How does an antibody grip a surface where charged, polar loops lie beside strands bearing greasy side chains? Burying the greasy groups is usually favorable, but polar groups stripped of water need new partners. The target here, a MoaF-like domain-containing protein, poses this problem to an antibody Fv.

Target: MDKYRNPIFSCLMAVIFWNCSPNSSPKSEGLISKTLEYDYGESVYHLTIESDSTLHWTAVQGTEKGLQGREIYRANWISKDKLFITWGEENGTGVSQVLDFEKGKVFNHLLFGRELYAGEGSIKIVKDSL

Starting Fv: VH: DVQLQESGPSLVKPSQTLSLTCSVTGDSITNWGWSWIRKFPGNRLEYMGYVGDGDRTYYNPSLKSRISITRDTSKNQYYLDLNSVTTEDTATYYCANAPLFYWGQGTLVTVSA VL: DIVLTQSPATLSVTPGNSVSLSCRASQSVIPYLHWYQQKSHESPRLLIKYLRTLDSGIPSRFRGRGRGTRFRLSINSVETEDFGMYFCQQSFKEPVTFGGGTKLEIK

Structure prediction before any mutation:
């Protein structure tokens, strides 16, 4: 009977249902049109914030080179230099990250069902793509 | 669609260099990383390595310094060189893109005296 | 290197029945676990990428799943065209590695 552990608390807050709009993410506007380089060592990705709700990534080094995706994300600044950003991928992976622009680091959590991976890498802004 | 075709000798003598070419059509080789994989008798698959952007390479440590993977963007081809072969290098060799979505048909290379 | 161990080595099935093929990894590779089919004298054919996602053109009778270090490929209502070798493959960590394969054969 543990299958109803109240994963639907957001449904009990009907007034807050208004505020659960998936398209409202103005917290990333300082990064719109910028491309970030994620360097995990063997793998390198480029990620472009396209709008307040969409991003596009490409794999530029590693075994995934040539792959890309466009994702719907949510983000907010948790401090002046730290962005919390989250999206889901078509394969069912949840991605949650803290981007620390002061230290040039990314802290990356992948969630797939009950499976968790936690890792880190380096980030930097490499291009303003507009 | 991307298509890959292996070419090269089917018979190589021990101690020599095995050299194969992969010809890519349907896309520019600059758009992907490119891999070599081999399948031994007995159905064991081994990832050999890749070449990618800026001619960067990764080589399986099991092959150490015997392997070289290169590309020629003007011919839309990439290559495998495996030095100092022995009979244990007898296998079917495949080219593929880096994520292994597109594979060539494979070419059997026999190493024997 | 990450070791992928497939079992059983051979699986005999009557067409129309369902089967499940096992792949165990020496550490978690989720979601970077993929499945291939290879028939005699053919190159490997990608079936499932990133644990659960069917490649384009692959029938829905194929299903991937996994938890921890344990992964399975299910085939509902096996068809005669499904007989051949099946390999799991991980792309979590270099070098890329493959399982030893399961031969699916007619009973």
């Amino acid at each position: 009977m543990d299958k109803y552990r109240n994963p639907i608390f957001s449904c009990l807050m009907a007034v807050i249902f208004w505020n659960c709009s998936p398209n409202s993410s103005p917290k990333s506007e300082g990064l719109i049109s910028k491309t970030l380089e994620y360097d995990y060592g063997e793998s390198v990705y480029h990620l472009t914030i396209e709008s307040d709700s969409t991003l596009h990534w490409t794999a530029v080094q590693g075994t995934e080179k040539g792959l890309q995706g466009r994702e719907i994300y949510r983000a907010n600044w948790i401090s002046k230099d730290k962005l919390f950003i989250t999206w889901g991928e078509e394969n069912g992976t949840g991605v949650s990250q803290v981007l620390d622009f002061e230290k040039g680091k990314v802290f990356n959590h992948l969630l797939f069902g009950r499976e968790l991976y936690a890792g880190e890498g380096s980030i930097k802004i490499v291009k303003d793509s507009l | 669609d991307v298509q890959l075709q292996e070419s090269g000798p089917s018979l190589v003598k021990p101690s020599q260099t095995l050299s194969l070419t992969c010809s890519v059509t349907g896309d520019s080789i600059t758009n992907w990383g490119w891999s070599w994989i081999r399948k031994f008798p007995g159905n064991r698959l081994e990832y050999m390595g890749y070449v990618g952007d800026g001619d960067r390479t990764y080589y399986n440590p099991s092959l150490k310094s015997r392997i070289s993977i290169t590309r020629d963007t003007s011919k839309n081809q990439y290559y495998l060189d495996l030095n100092s072969v022995t009979t244990e290098d007898t296998a079917t060799y495949y080219c593929a893109n880096a994520p292994l979505f597109y594979w060539g048909q494979g070419t059997l290379v026999t190493v024997s005296a | 290197d990450i070791v992928l161990t497939q079992s059983p080595a051979t699986l005999s099935v009557t067409p129309g029945n369902s089967v499940s093929l096992s792949c165990r990894a020496s550490q978690s590779v989720i979601p970077y676990l993929h499945w291939y089919q290879q028939k005699s004298h053919e190159s490997p054919r990608l079936l499932i990428k990133y644990l659960r996602t069917l490649d384009s053109g692959i029938p829905s009778r194929f299903r991937g799943r996994g938890r921890g270090t344990r992964f399975r490929l299910s085939i509902n209502s096996v068809e005669t065209e499904d007989f051949g070798m099946y390999f799991c493959q991980q792309s979590f960590k270099e070098p890329v590695t493959f399982g030893g394969g399961t031969k699916l054969e007619i009973k």

All structures and binding outcomes here are computed predictions, with no measured affinities behind them. Binder residues are marked HC (heavy chain) or LC (light chain), unmarked residues are the target's, and numbering is sequential along each chain. Each design is made from and compared with the reference, the best design so far.

Q: HC Tyr50 hydrogen-bonds to the Gly62 backbone and touches Thr63, while HC Gly52 grazes Lys65. What follows from mutating HC Tyr50 to Ser and HC Gly52 to Tyr?

A: The ranking is about level, and the reference stays. HC Ser50 loses contact, but HC Tyr52 lies against Gln61, Gly62 and Lys65, and HC Asp53 gains a salt bridge to Lys65. One ring may compensate for the other.

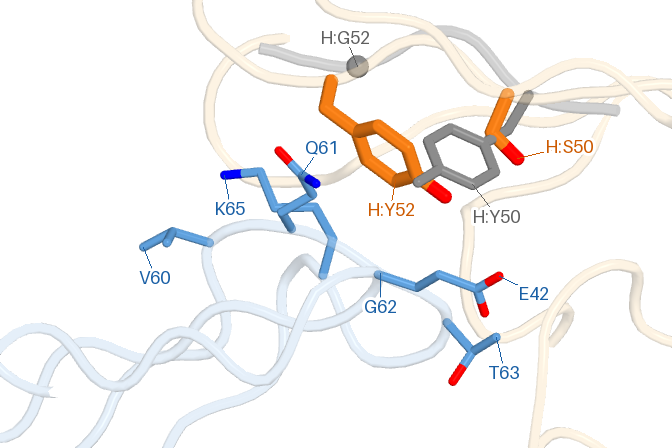
HC Gly52 to Tyr and HC Tyr50 to Ser near Gln61, Gly62 and Lys65, with old side chains gray, new ones orange and target residues blue. Each close-up shows one of several predicted models, with close polar atoms joined by dashes; only those that persist from model to model count as bonds in the text.

Q: HC Thr30 grazes Lys65, LC Ser91 grazes Thr63, and LC Glu94 meets Thr63 and the like-charged Glu42. What about HC Thr30 to Lys, LC Ser91 to Asp and LC Glu94 to Asp?

A: A large predicted loss follows, with no reliable structure. Extra acid near Glu42 or extra positive charge near Lys65 could be responsible.

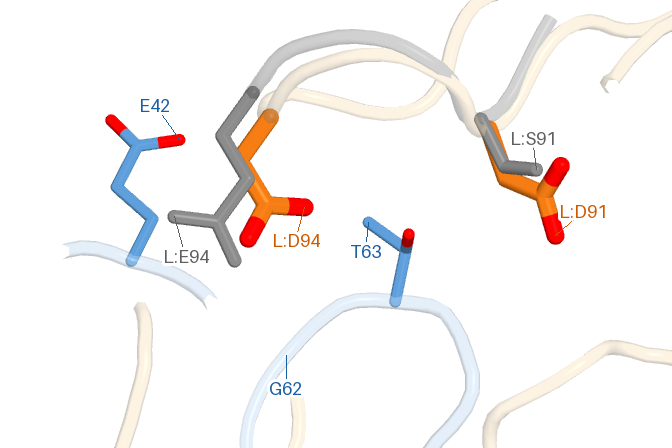
LC Glu94 to Asp and LC Ser91 to Asp beside Glu42 and Thr63.

Q: HC Arg56 hydrogen-bonds to Gln61, and HC Phe101 rests on Leu67. How do HC Arg56 to Asn and HC Phe101 to Val fare?

A: The design ranks worse and cannot be placed confidently. The shorter side chains may fail to reach their partners.

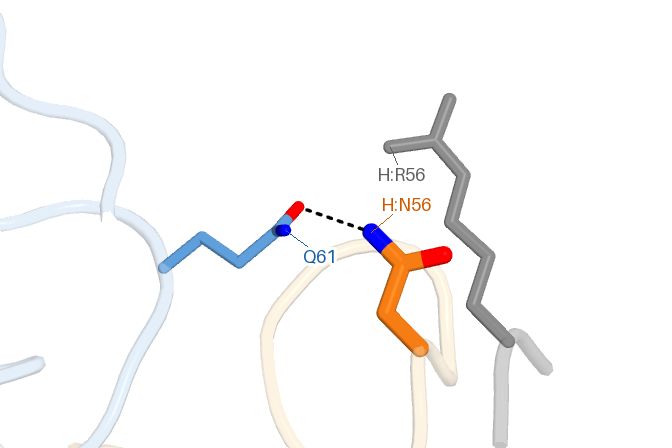
HC Arg56 to Asn beside Gln61.

Q: LC Pro31 and LC Leu51 both touch Phe112. What comes of LC Pro31 to Asn with LC Leu51 to Ile?

A: This is a predicted gain and becomes the reference. Both positions still touch Phe112, and LC Asn31 adds a hydrogen bond to Thr93. Nearby, LC Ser28 replaces LC Gly68 in bonding to Glu115. An amide offers hydrogen bonding that proline's ring cannot, a plausible reason, though neither mutation is tested alone.

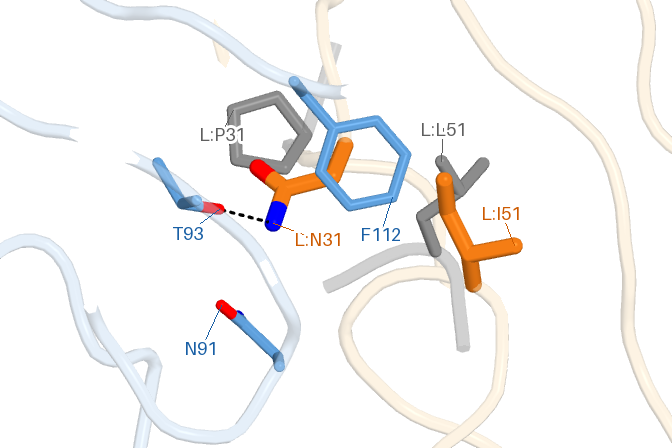
LC Pro31 to Asn and LC Leu51 to Ile near Thr93 and Phe112.

Q: HC Asp53 lies against Lys65, whereas HC Asp27 and LC Thr53 have no lasting contacts. How does a design with HC Asp27 to Asn, HC Asp53 to Glu and LC Thr53 to Val rank?

A: It ranks worse. LC Val53 reaches Asn91, but HC Glu53 only skims Lys65, and HC Trp32 leaves Leu67. The longer acid may fit less well despite its unchanged charge.

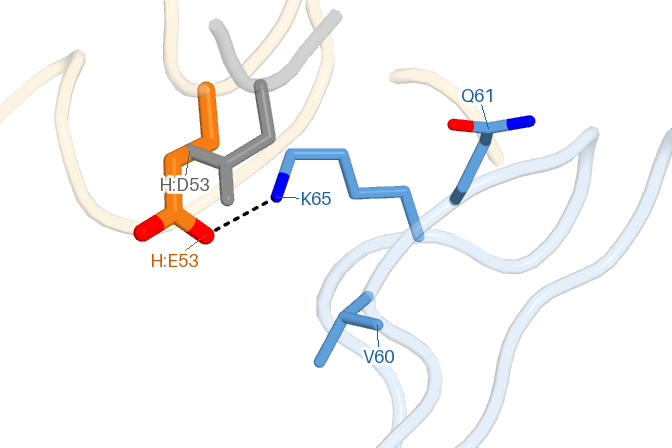
HC Asp53 to Glu near Val60, Gln61 and Lys65.

Q: HC Ala98 brushes Gly62, Thr63 and Lys65, LC Phe92 touches Tyr117, and LC Glu94 adjoins Glu42 and Thr63. What do HC Ala98 to Gln, LC Phe92 to Leu and LC Glu94 to Phe do?

A: They are predicted to stabilize the complex, and all carry forward. HC Gln98 hydrogen-bonds to the Thr63 backbone, LC Phe94 covers Glu42, Gly62 and Thr63, and LC Leu92 makes no steady contact. The new bond and relief of charge repulsion may both contribute.

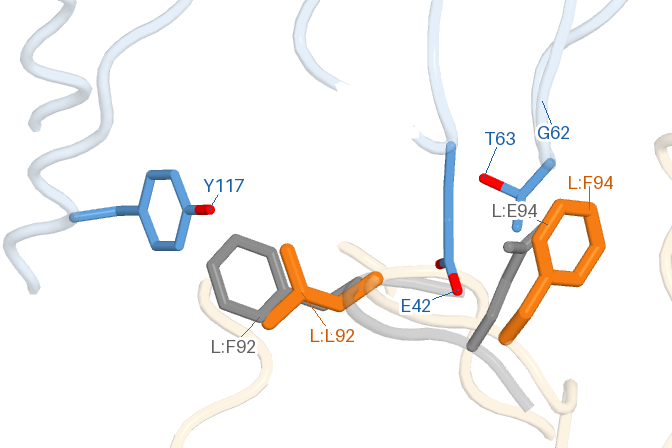
LC Glu94 to Phe and LC Phe92 to Leu with Glu42, Thr63 and Tyr117.

Q: HC Gly52 now grazes Gln61, while LC Tyr50 touches Arg5 and Leu67 and hydrogen-bonds to Glu64. What happens with HC Gly52 to Arg and LC Tyr50 to Phe?

A: The design ranks far worse, and its binding geometry is uncertain. Phenylalanine lacks the hydroxyl that engages Glu64, which may matter, as may placing arginine near Lys65.

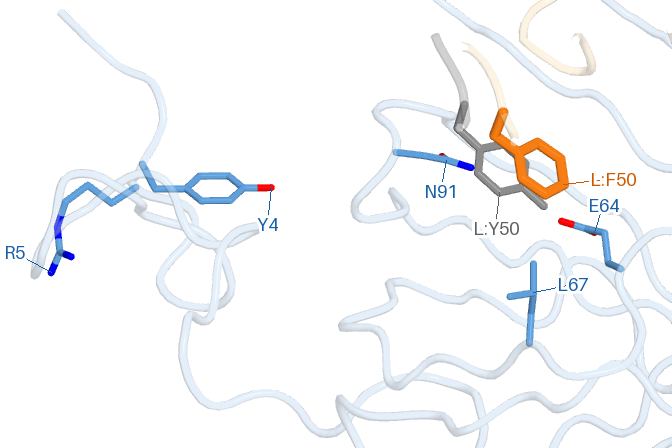
LC Tyr50 to Phe among Arg5, Glu64 and Leu67.

Q: HC Arg56 touches Gln61 and bonds to the Gly41 backbone, while LC Tyr32 scarcely reaches Glu64 and Leu110. What about HC Arg56 to Tyr and LC Tyr32 to Arg?

A: The pair ranks better, giving a new reference. HC Tyr56 rests on Gln61, and LC Arg32 forms a salt bridge with Glu64 and a hydrogen bond to Thr93. HC Pro99 also settles against Glu64. Pairing that acid with a positive charge probably helps, although the mutations' shares are unknown.

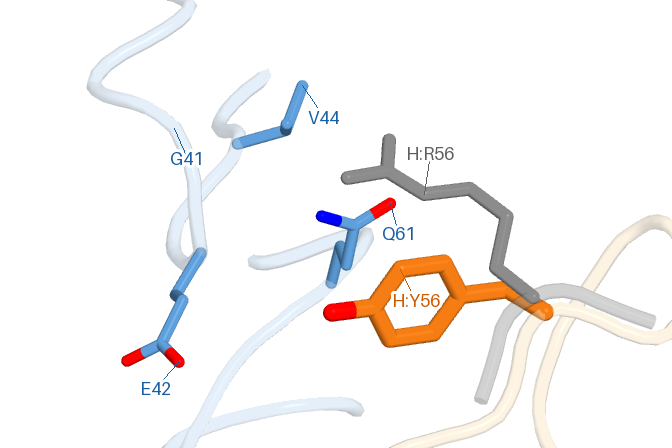
HC Arg56 to Tyr near Gly41 and Gln61.

Q: HC Tyr56 touches Gln61, and LC Asn31 touches Phe112 while bonding to Thr93 and the Asn91 backbone. What results from reverting HC Tyr56 to Arg and LC Asn31 to Pro?

A: The predicted loss is large. HC Arg56 hydrogen-bonds to Gln61, but LC Pro31 keeps only Phe112, and neighboring CDR-L1 contacts with Glu115 and Leu110 disappear. This suggests that the asparagine helps anchor its loop.

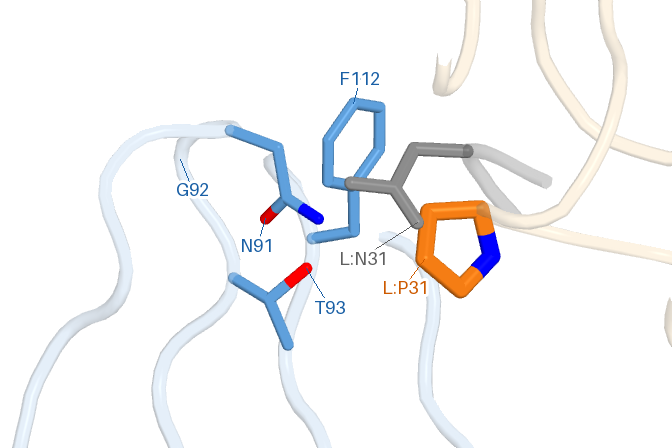
LC Asn31 to Pro beside Asn91, Thr93 and Phe112.

Q: HC Gln98 bonds to the Thr63 backbone and touches Lys65, while LC Lys93 grazes Thr63. How do HC Gln98 to Asn and LC Lys93 to Asn compare with the reference?

A: They rank far worse. LC Asn93 still grazes Thr63, but HC Asn98 bonds to the Gly62 backbone instead, and HC Pro99 leaves Glu64. An amide one carbon shorter apparently cannot fill the same space.

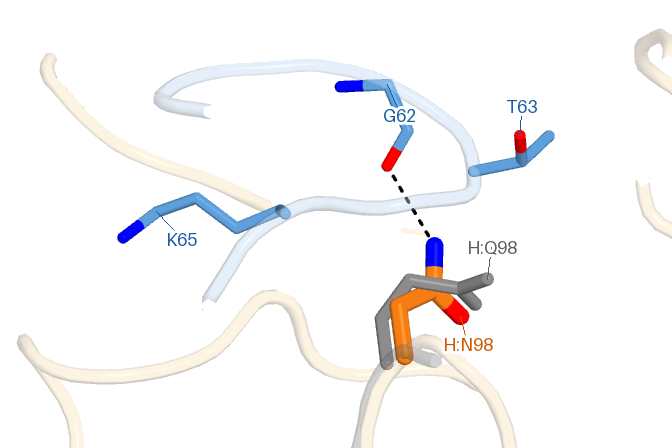
HC Gln98 to Asn with Gly62, Thr63 and Lys65.

Q: In the reference, HC Asp53 forms a salt bridge with Lys65, and LC Leu92 touches Tyr117. What is the effect of HC Asp53 to Met and LC Leu92 to Ile?

A: They are predicted to destabilize the complex greatly. LC Ile92 keeps Tyr117, whereas HC Met53 merely brushes Val60 and Lys65. The missing charge pair is the likelier cause.

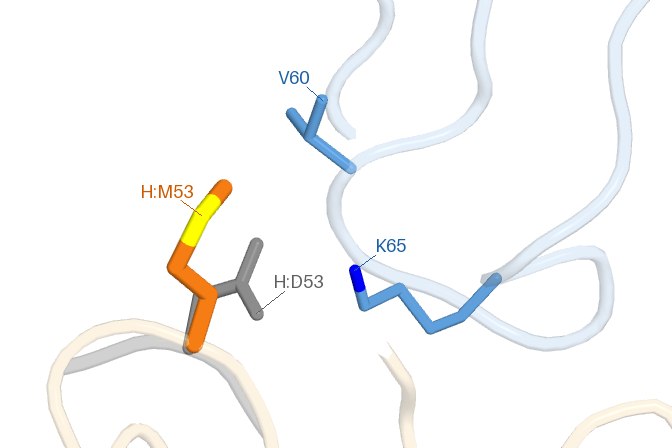
HC Asp53 to Met near Val60 and Lys65.

Q: LC Lys93 grazes Thr63, and LC Phe94 covers Glu42, Gly62 and Thr63. What follows from LC Lys93 to Gln and LC Phe94 to Asp?

A: The ranking hardly moves, so the reference stands. LC Gln93 still grazes Thr63, and LC Asp94 touches Thr63 close to the like-charged Glu42. HC Gln98 shifts its backbone bond to Gly62. The contacts do not explain this tolerance, but the ring appears dispensable.

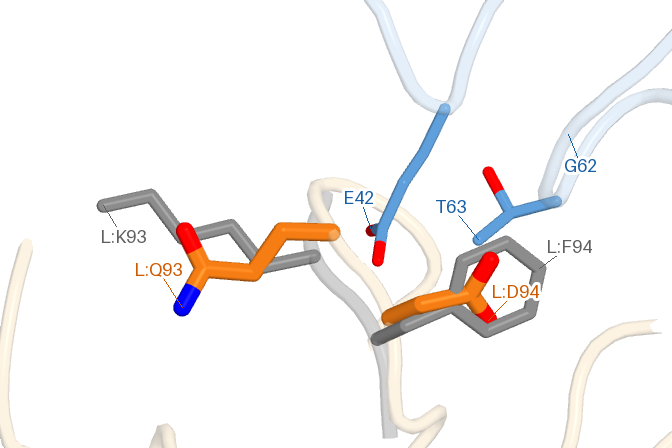
LC Phe94 to Asp and LC Lys93 to Gln near Glu42 and Thr63.

Q: HC Gln98 bonds to the Thr63 backbone, and LC Arg32 links Glu64 with Thr93. How do HC Gln98 to Leu and LC Arg32 to Lys fare?

A: They bring a large predicted loss. HC Leu98 touches Thr63 and Lys65 without the hydrogen bond, and LC Lys32 keeps the salt bridge but loses Thr93. Bulk and charge seem insufficient without the hydrogen bonds.

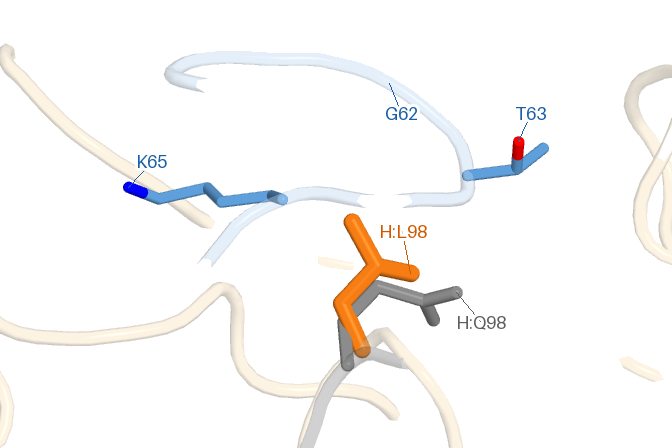
HC Gln98 to Leu beside Thr63 and Lys65.

Q: HC Thr30 has no lasting contact, and HC Tyr50 bonds to the Gly62 backbone. What about HC Thr30 to Ser with HC Tyr50 to Trp?

A: This ranks far worse. HC Ser30 skims Lys65, and HC Trp50 lies against Gln61 and Gly62 without the bond. The larger ring may shift the whole fit, since LC Arg67 also loses a salt bridge to Glu115.

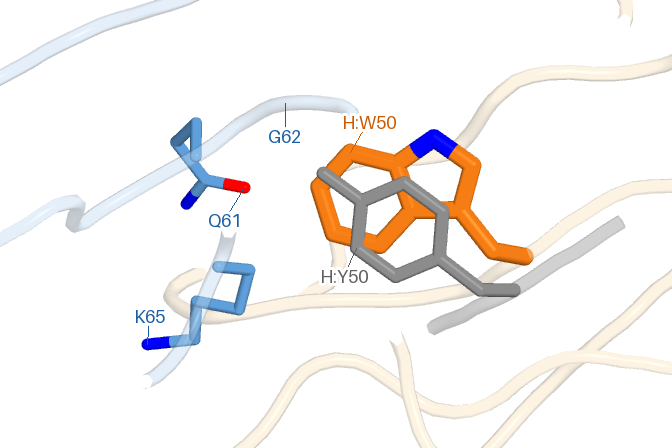
HC Tyr50 to Trp near Gln61 and Gly62.

Q: HC Tyr56 rests on Gln61, and LC Lys93 grazes Thr63. What do HC Tyr56 to Gly and LC Lys93 to Arg do?

A: The result is a predicted loss. LC Arg93 remains marginal, and HC Gly56 has no steady contact, so uncovering Gln61 is the probable cost.

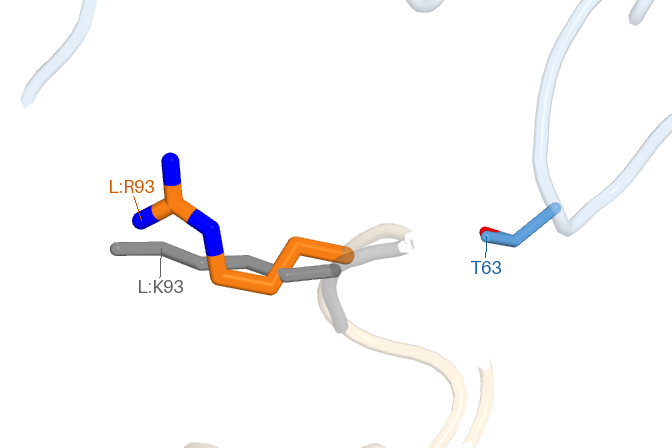
LC Lys93 to Arg beside Thr63.

Q: HC Asn31 brushes Lys65 and Gly66, HC Tyr50 bonds to Gly62, and HC Tyr56 covers Gln61. What comes of HC Asn31 to Gln, HC Tyr50 to Asp and HC Tyr56 to Gln?

A: Strong destabilization is predicted. HC Asp50 loses contact, HC Gln31 only skims Gly66, and HC Gln56 scarcely reaches Gln61. The Lys65 salt bridge and the bond from HC Gln98 to Thr63 also vanish, suggesting that the rings support neighboring interactions.

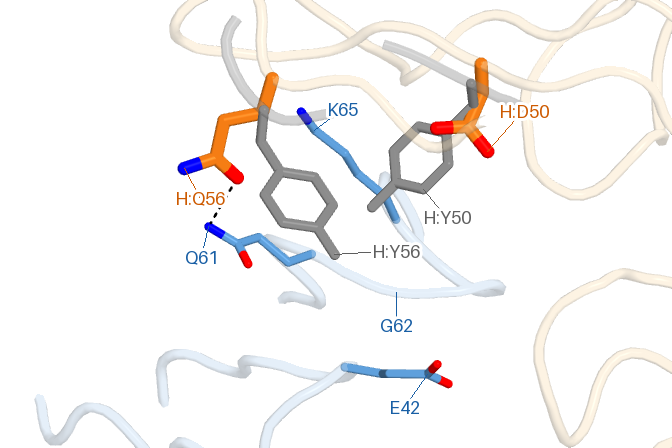
HC Tyr50 to Asp and HC Tyr56 to Gln near Gln61 and Gly62.

Q: HC Tyr58 grazes Glu42, LC Tyr50 bonds to Glu64 and touches Asn91, and LC Phe94 covers Glu42, Gly62 and Thr63. How do HC Tyr58 to Glu, LC Tyr50 to Arg and LC Phe94 to Trp rank?

A: They rank far worse, leaving no trustworthy structure. An acid near Glu42, the lost hydroxyl at Glu64 or crowding by tryptophan could each contribute.

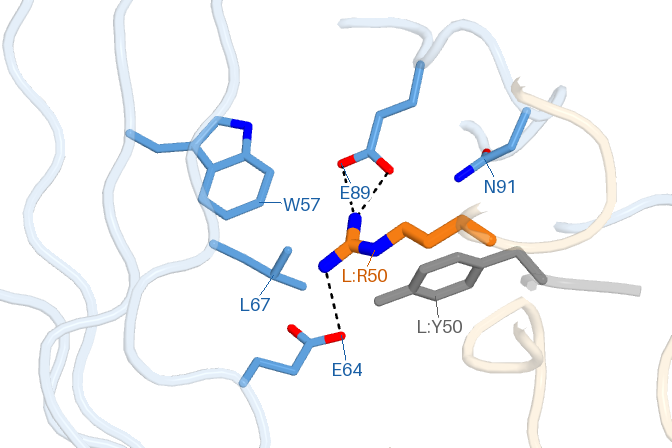
LC Tyr50 to Arg among Glu64, Leu67 and Asn91.

The best design overall ranks far better than the start and has a confidently predicted interface. It carries HC Arg56 to Tyr, HC Ala98 to Gln, LC Pro31 to Asn, LC Tyr32 to Arg, LC Leu51 to Ile, LC Phe92 to Leu and LC Glu94 to Phe.

Final Fv: VH: DVQLQESGPSLVKPSQTLSLTCSVTGDSITNWGWSWIRKFPGNRLEYMGYVGDGDYTYYNPSLKSRISITRDTSKNQYYLDLNSVTTEDTATYYCANQPLFYWGQGTLVTVSA VL: DIVLTQSPATLSVTPGNSVSLSCRASQSVINRLHWYQQKSHESPRLLIKYIRTLDSGIPSRFRGRGRGTRFRLSINSVETEDFGMYFCQQSLKFPVTFGGGTKLEIK

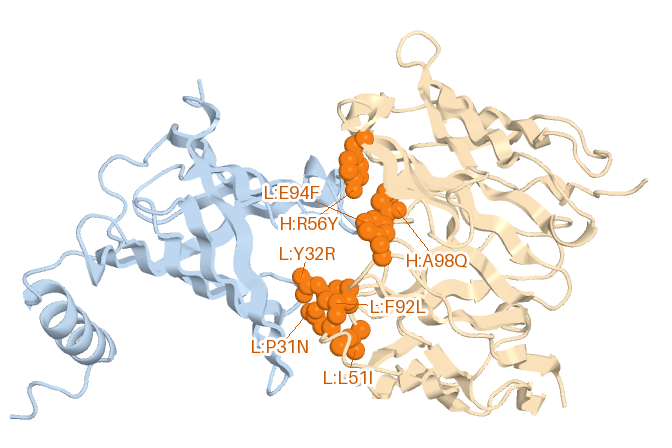
The final complex, with the target pale blue, the binder pale orange and side chains that differ from the start as orange spheres.

The predictions favor closely fitted polar partners for the target loop from Gly62 to Lys65: HC Tyr50 and HC Gln98 for its backbone, LC Arg32 and LC Tyr50 for Glu64, and the short acid HC Asp53 for Lys65. They also favor the amide of LC Asn31 at Asn91 and Thr93. Around these, aromatic or aliphatic side chains provide cover, with HC Tyr56 on Gln61, HC Phe101 on Leu67, LC Ile51 on Phe112 and LC Leu92 on Tyr117. LC position 94 appears more permissive.

Because the mutations come in groups, these assignments remain inferences. Within that limit, the predictions favor keeping the salt bridges, not removing HC rings without replacing their contacts, and avoiding seemingly conservative swaps that alter a key side chain's reach or hydrogen bonding.